The target is an NmrA family transcriptional regulator from Pseudomonadota.

Target sequence: MVHGEFGTDIAPARETGVIQSFLQPLDKPAPMVATADVGRLAAELLQETWIGKRIIELEGPRRIAPDEIATLCSKALGRAVRMEAVPRETWADLFTTQRDENPLPRMQMLDGFNEGWIEFEGGESGSVKGRIEFDTVLKGLLGQGA

Starting minibinder: MDSLRFNVKDKNGKEYDIEIRLLYYDEKGISGDVIIRDLSFPPEMPKEIEIKVKIFSENPKEEIKEAIVKEFKK

Predicted structure:
């Protein structure tokens, strides 16, 4: 089982040029996936004839590091953008004040991703790959036609 | 439990009764597992998919639903 943390928190790229990252070290590629690839895979499987439980490990076409995300933001915005790692010792307080009743499960998941002990059973080579590149997702998040 | 239920038809007119459930979710889009069930199947003979992923939105259930609906129209 593999998880990452990335969402709408790239808004600071436009405003300040600094994005906060809980994924670290900043040069470590993470397995991310577009929601459209999740829906496409689910729809394909739902339309097949079978019963039972199927477990699929799914990630995007390639893993991407936080530093690479900053580089892509810089190119798209035409300004300097960098990642800044959020110090691990601050996470408990941050997650508690964000209305998280118990921050430990979230912190353990992030530790597992960052330290490498959370990984797909089949590794990167064994997972199902989506079709949508992170560049495409990023363009949507940054808003090209606004 | 964080779940969403909806109906959808494929292009042949077959109807599906779908439930999407997230096992781990926070406000920044971290998710552990996406559980998708076809509820037209009884509990003793379930049709269930568990997709292990990260989800990239504030409202991943709605985005995944929209992607499923779009794919069914093809």
């Amino acid at each position: 089982m593999v998880h990452g943390e990335f969402g709408t928190d790239i808004a600071p790229a436009r405003e300040t040029g600094v994005i906060q990252s809980f994924l670290q070290p900043l040069d470590k590629p993470a397995p991310m996936v577009a929601t459209a690839d999740v829906g496409r895979l689910a729809a394909e499987l739902l339309q097949e004839t079978w019963i039972g439980k199927r477990i699929i490990e799914l990630e995007g076409p390639r893993r991407i590091a936080p530093d690479e995300i900053a580089t892509l933001c810089s190119k798209a915005l035409g300004r300097a953008v960098r990642m800044e790692a959020v110090p691990r010792e601050t996470w408990a307080d941050l997650f508690t004040t964000q209305r998280d009743e118990n921050p430990l499960p979230r912190m353990q998941m992030l530790d597992g991703f960052n330290e490498g002990w959370i990984e797909f059973e089949g590794g990167e080579s064994g997972s199902v790959k989506g079709r949508i590149e992170f560049d495409t997702v990023l363009k949507g998040l940054l808003g090209q036609g606004a | 439990m964080d779940s969403l239920r909806f109906n959808v038809k494929d292009k042949n007119g077959k109807e599906y009764d779908i439930e999407i459930r997230l096992l781990y979710y926070d406000e920044k889009g971290i998710s552990g597992d996406v559980i998708i069930r076809d509820l037209s199947f009884p509990p003793e003979m379930p049709k269930e998919i568990e997709i292990k992923v990260k989800i990239f939105s504030e409202n991943p259930k709605e985005e995944i639903k929209e992607a499923i609906v779009k794919e069914f129209k093809k």

Every structure and binding outcome described here is computed, not measured.

## Step 1

The binder changes are Phe41→His + Lys52→Gln. Phe41, in a loop, rests on target Ile51, while Lys52 lies against target Ile55 and Glu57 in the binder's fourth strand, which pairs with a target strand. The design ranks level with the start, which remains the incumbent. His41 only grazes the target, but Gln52 keeps the old contacts, including backbone hydrogen bonds that need no particular side chain.

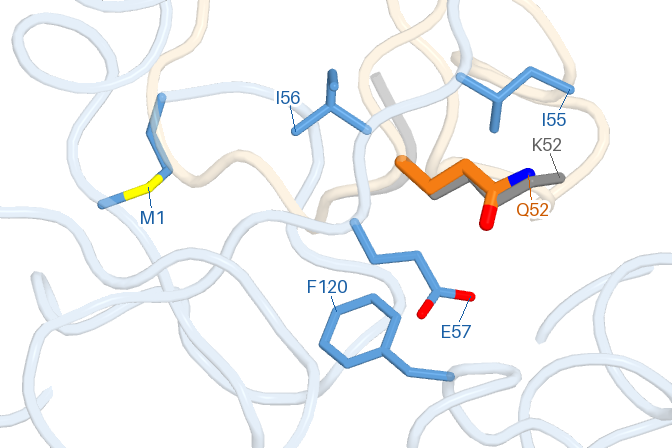
Lys52→Gln near target Ile55, Ile56 and Glu57, with the old side chain gray, the new one orange and target residues blue. Here and below, any dashes link polar atoms that lie close in one sampled model; the text follows the consensus of the predictions, so the two can differ.

## Step 2

In Tyr16→Gln + Lys54→Ala, the tyrosine touches target Gln47 and the lysine skims target Pro31 and Val33. The ranking holds steady. Gln16 hydrogen-bonds to the target's Leu46 backbone and Ala54 meets its Phe113, so neither original side chain seems essential.

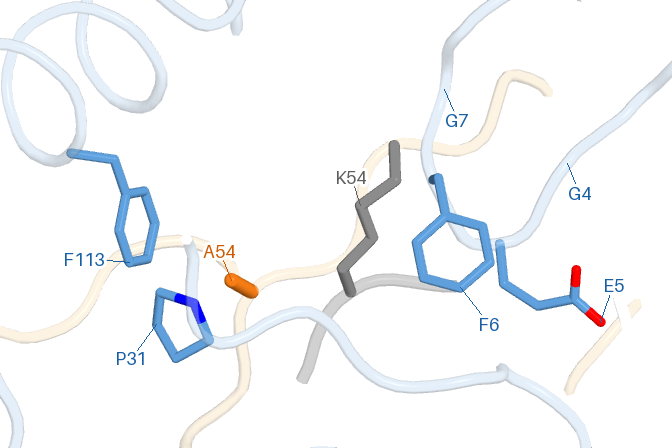
Lys54→Ala with target Phe6, Pro31 and Phe113.

## Step 3

Next comes Tyr16→Gln + Gly32→His + Ile36→Trp + Ile55→Leu. Tyr16 touches target Gln47, Ile36 meets target Leu46, Ile55 brushes target Phe6, and Gly32 has no stable partner. This variant ranks far lower. Trp36 retains Leu46, Leu55 makes only glancing contacts, and Gln16 and His32 make no lasting ones. Added bulk in the binder's third strand may be responsible.

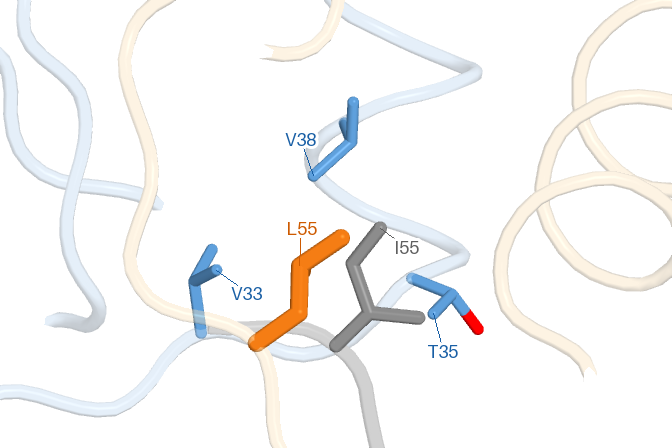
Ile55→Leu with target Val33, Thr35 and Val38.

## Step 4

Ile30→Arg + Ile36→Trp replaces third-strand residues lying against target Met109 and Leu46, respectively. The result ranks lower. Arg30 gives up Met109 and just reaches target Ile118, while Trp36 stays on Leu46. Either the lost hydrophobic contact or the tryptophan's bulk could explain the drop.

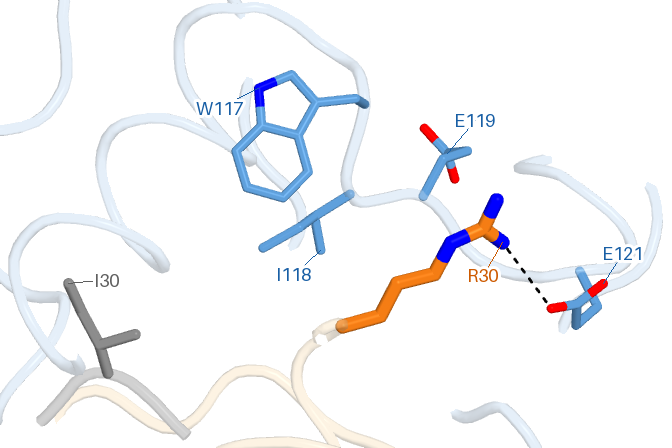
Ile30→Arg near target Trp117, Ile118 and Glu119, with the old binder superimposed on the new pose.

## Step 5

Ile18→Ala + Asp26→Gln alters a contact with target Leu46 and a salt bridge to target Arg106. The rank is essentially unchanged. Ala18 loses its contact and Gln26 touches Arg106 without the charge pairing, suggesting that neither interaction matters much in this pose.

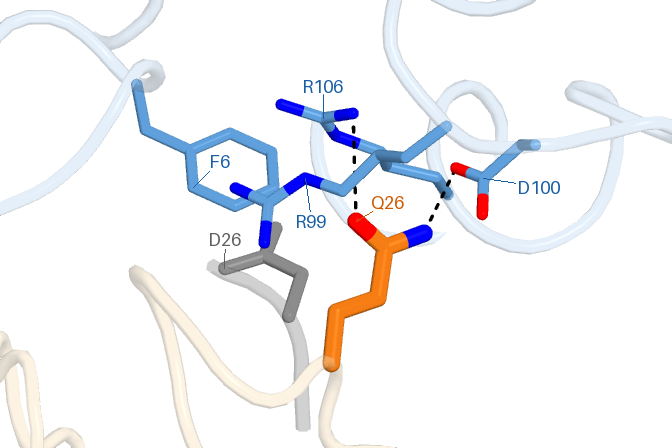
Asp26→Gln with target Arg99, Asp100 and Arg106.

## Step 6

Phe41→Leu + Ile68→Tyr changes the loop residue on target Ile51 and a helix residue facing target Gly39 and Ala42. The design ties with the incumbent. Leu41 disengages, while Tyr68 extends to target Ala43 and Leu46. Binder Ile18 and Phe72 lose Leu46, so the ring may simply take over their role.

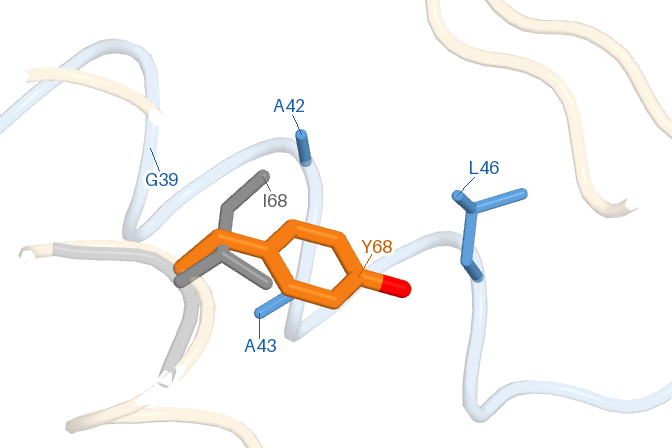
Ile68→Tyr with target Gly39, Ala42, Ala43 and Leu46.

## Step 7

This step makes Gly29→Phe + Lys47→Arg + Ile51→Phe + Lys54→Tyr. Gly29 has no stable partner and Lys54 only skims the target. Lys47 hydrogen-bonds to the target backbone at Leu46 and Glu48, and Ile51 sits against target Ala42 and Leu58.

The design ranks higher and becomes the incumbent. In a shifted pose, Phe29 meets target Phe6 and Met109. Tyr54 lies against target Pro31, Phe113, Ile118 and Phe120 and forms a backbone hydrogen bond with target Val33. Phe51 additionally reaches target Leu41, Leu45 and Ile56, and Arg47 adds a bond to the target's Trp50 backbone. Burying more hydrophobic surface probably helps, though no change is tested alone.

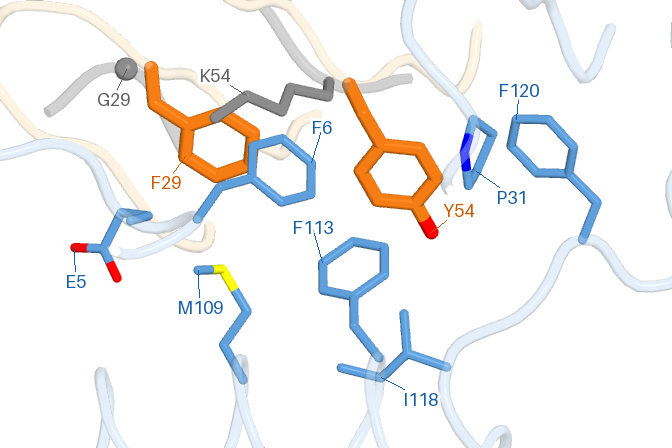
Lys54→Tyr and Gly29→Phe with target Phe6, Pro31, Met109, Phe113, Ile118 and Phe120.

## Step 8

The changes are Arg47→Gln + Glu48→His + Val53→Trp + Glu63→Lys. Arg47 bonds to the target backbone, Glu48 pairs with the target strand beside its Lys53, Val53 touches target Val33 and Leu58, and Glu63 meets target Thr35. The variant ranks far lower. His48 and Lys63 keep the old contacts, but Gln47 loses the bonds to Leu46 and Glu48, and Trp53 loses Leu58. A shortened hydrogen-bond donor and an oversized ring are both plausible causes.

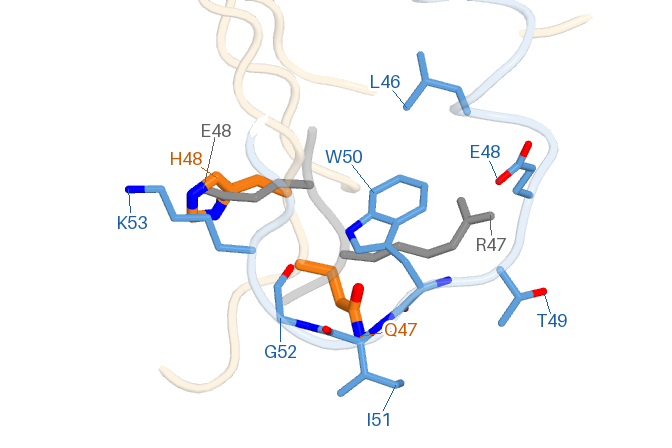
Arg47→Gln and Glu48→His with target Leu46, Glu48, Trp50 and Lys53.

## Step 9

Tyr16→Gln + Glu48→Met + Glu63→Arg + Glu71→Gln affects residues touching target Leu46, Lys53, Thr35 and Arg40, respectively. Its rank matches the incumbent's. Gln16 bonds to the Leu46 backbone, Met48 preserves the strand pairing, Arg63 stays on Thr35, and Gln71 moves to target Ala43 and Glu44. These negative charges appear dispensable.

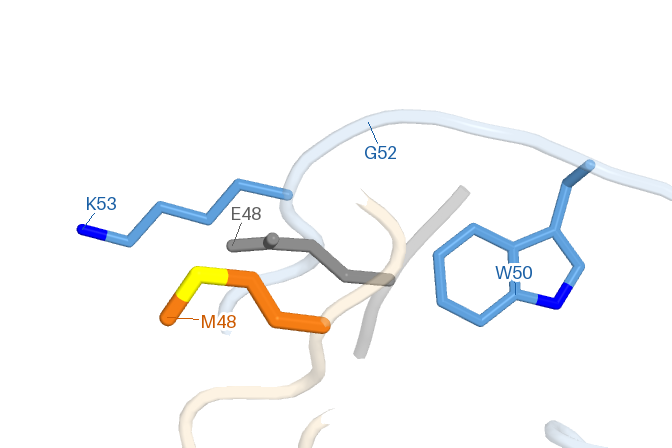
Glu48→Met with target Trp50, Gly52 and Lys53.

## Step 10

In Glu27→Lys + Pro46→Val + Phe51→Ala + Tyr54→Phe, Glu27 has no stable partner and Pro46 makes a backbone bond to target Gly52. Phe51 and Tyr54 cover hydrophobic patches around target Leu58 and Phe113. The ranking hardly moves. The pose shifts, Lys27 stays free, and Val46 and Ala51 make only faint contact, while Phe54 holds target Pro31, Met32 and Phe113. The contacts do not explain why losing Phe51 is tolerated.

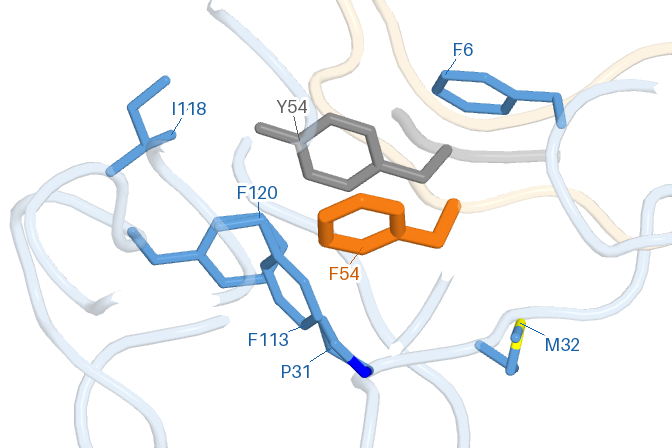
Tyr54→Phe with target Pro31, Met32 and Phe113.

## Step 11

Tyr24→Phe + Glu27→Gly changes a strand residue on target Met109 and a loop residue without a stable partner. This design ranks higher and replaces the incumbent. Phe24 keeps Met109, and Gly27 only brushes the target, but neighboring binder Asp26 now touches target Gly7 and hydrogen-bonds to target Thr8. Glycine's flexibility may let the loop settle closer, although removing the tyrosine hydroxyl could also contribute.

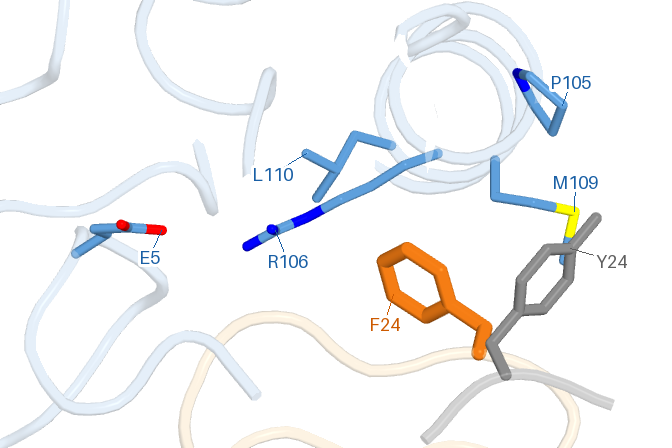
Tyr24→Phe with target Arg106, Met109 and Leu110.

## Step 12

Here the changes are Asp26→Gln + Arg47→Asn + Tyr54→Leu + Glu71→Gln. Asp26 bonds to target Thr8 and Arg106, Arg47 grips the target backbone, Tyr54 covers target Phe113 and Phe120, and Glu71 meets target Arg40. They rank far lower together. Gln26 loses its polar bonds, Asn47 bonds only to target Trp50, and Leu54 loses Phe120, while Gln71 keeps its contacts. Asp26→Gln is tolerated in step 5, but the aspartate may matter more now that it engages Thr8.

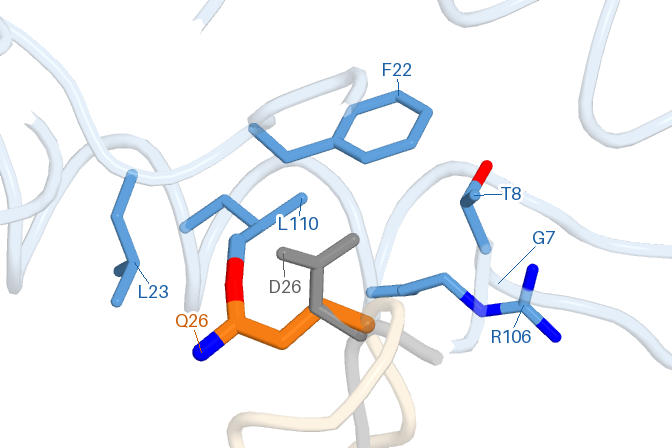
Asp26→Gln with target Thr8, Phe22 and Arg106.

## Step 13

Phe24→Gln + Asp26→Phe + Val53→Trp + Phe56→Lys replaces the partners of target Met109, of Thr8 and Arg106, of Val33 and Leu58, and of Ile10, Met32, Phe134 and Leu141, respectively. The design ranks far below the incumbent. Gln24 retains Met109, Phe26 trades polar bonds for hydrophobic contacts, Trp53 makes little contact, and Lys56 loses Ile10 and Leu141. A charge in that nonpolar patch is probably costly, but any of these changes could contribute.

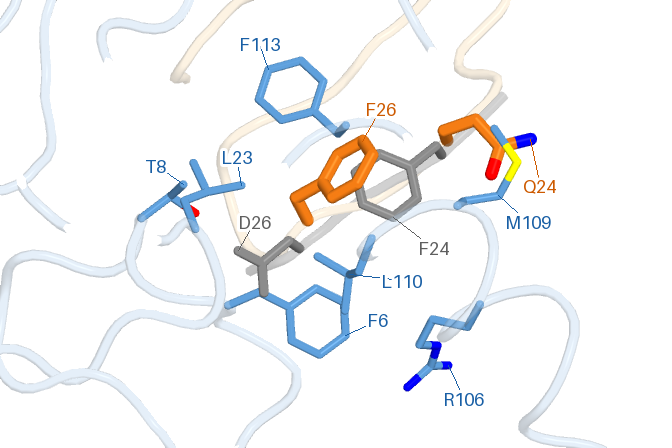
Asp26→Phe and Phe24→Gln with target Thr8, Arg106, Met109, Leu110 and Phe113.

## Step 14

In Tyr25→Gln + Ile64→Leu, the tyrosine grazes target Met1 and Arg106, and the helical isoleucine touches target Thr35. The pair ranks lower. Leu64 adds target Val38, but Gln25 has no lasting contact and binder Asp26 loses Thr8. Tyr25 may therefore help position the adjoining loop.

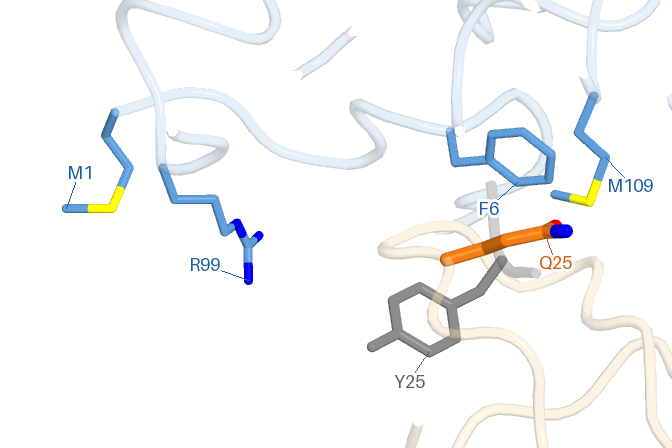
Tyr25→Gln with target Met1, Phe6 and Arg99.

## Step 15

Phe41→Tyr + Glu50→Thr alters the contact with target Ile51 and a salt bridge to target Lys53. No clear difference in rank results. Tyr41 stays on Ile51, and Thr50 loses the bridge but keeps backbone bonds to target Arg54 and Ile56, which seem to matter more.

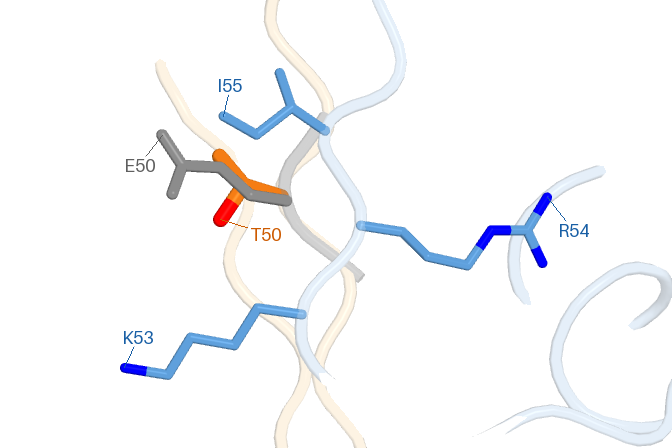
Glu50→Thr with target Lys53, Arg54 and Ile55.

## Step 16

This variant carries Tyr25→Lys + Pro46→His + Tyr54→Leu + Ala67→Glu. Tyr25 grazes target Arg106, Pro46 bonds to target Gly52, Tyr54 covers target Phe113 and bonds to target Val33, and Ala67 skims the target helix around Ala36. It ranks far lower. Lys25 disengages, His46 loses its bond, and Glu67 meets target Thr35. Leu54 keeps hydrophobic contacts but loses the Val33 bond. Both Leu54 designs fare poorly, hinting that a ring fits better, though both carry other changes.

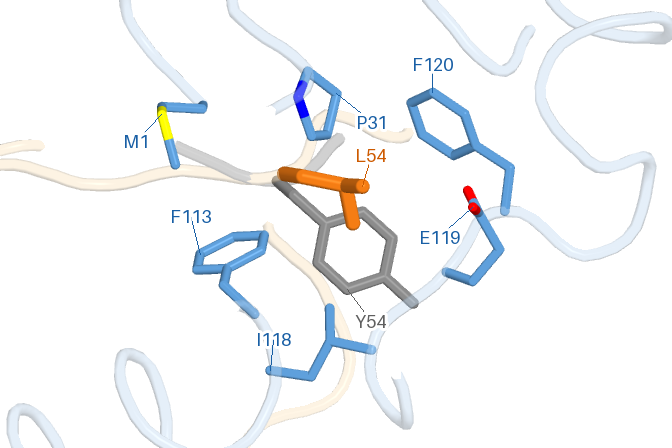
Tyr54→Leu near target Pro31, Phe113, Ile118 and Phe120, with the old binder superimposed on the new pose.

## Step 17

The changes are Phe51→Tyr + Ile55→Gln + Glu63→Met + Phe72→Tyr. Phe51 sits among target Leu41, Leu45 and Leu58, Ile55 touches target Val33 and Thr35, Glu63 hydrogen-bonds to Thr35, and Phe72 meets target Ala42, Ala43 and Leu46. The rank falls far lower. Tyr51 bonds to the Ala42 backbone but loses Leu45, Gln55 loses Val33, Met63 loses its bond, and Tyr72 loses Ala42. The pose shifts and binder Asp26 loses its bonds to target Thr8, perhaps because polar groups fit these hydrophobic sites poorly.

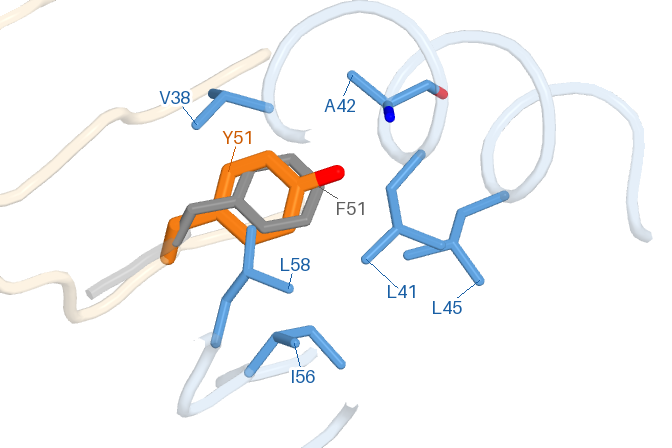
Phe51→Tyr with target Leu41, Ala42, Leu45 and Leu58.

## Step 18

Lys28→Leu + Phe72→Leu replaces a loop residue salt-bridged to target Asp9 and the ring on target Ala42, Ala43 and Leu46. The design ranks alongside the incumbent. Leu28 keeps a backbone bond to target Thr8 and adds target Ile10, possibly offsetting the lost bridge. Leu72 retains only Ala43, while binder Ile36 picks up Leu46.

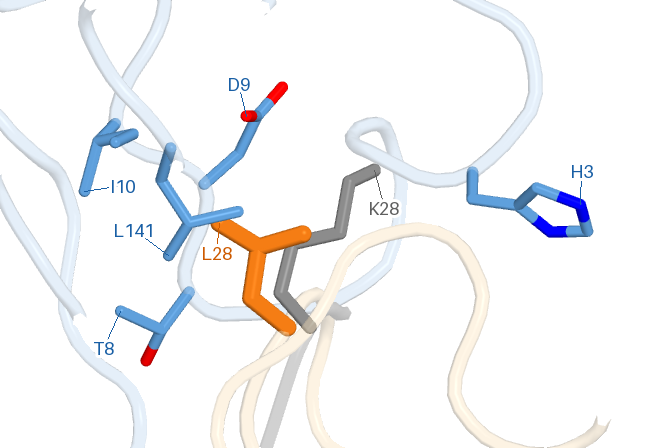
Lys28→Leu with target Thr8, Asp9 and Ile10.

## Final design and target preferences

The best design, from step 11, carries Tyr24→Phe + Glu27→Gly + Gly29→Phe + Lys47→Arg + Ile51→Phe + Lys54→Tyr. It ranks far higher than the start, and its interface is predicted with confidence.

Final sequence: MDSLRFNVKDKNGKEYDIEIRLLFYDGKFISGDVIIRDLSFPPEMPREIEFKVYIFSENPKEEIKEAIVKEFKK

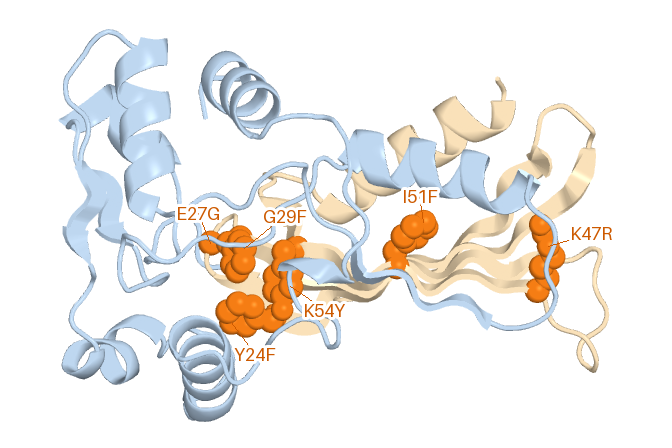
The final complex, with the target pale blue, the binder pale orange and side chains that differ from the start as orange spheres.

The predictions favor a binder strand paired with target Gly52 through Leu58, flanked by hydrophobic side chains. These include rings at binder positions 29 and 54 near target Phe113, phenylalanine at 56 near target Met32, and a compact valine at 53. Position 51 suits phenylalanine, although alanine is tolerated in one combination. The favored polar anchors are a long hydrogen-bond donor at binder position 47 and Asp26, flanked by Tyr25 and Gly27, reaching target Thr8 and Arg106.

Binder positions 16, 41, 48, 50 and 52 appear permissive. The substitutions to avoid, on evidence from combined changes only, are tryptophan at 36 or 53, leucine at 54, shorter side chains at 47, loss of Tyr25, and polar groups at 51, 55 or 56.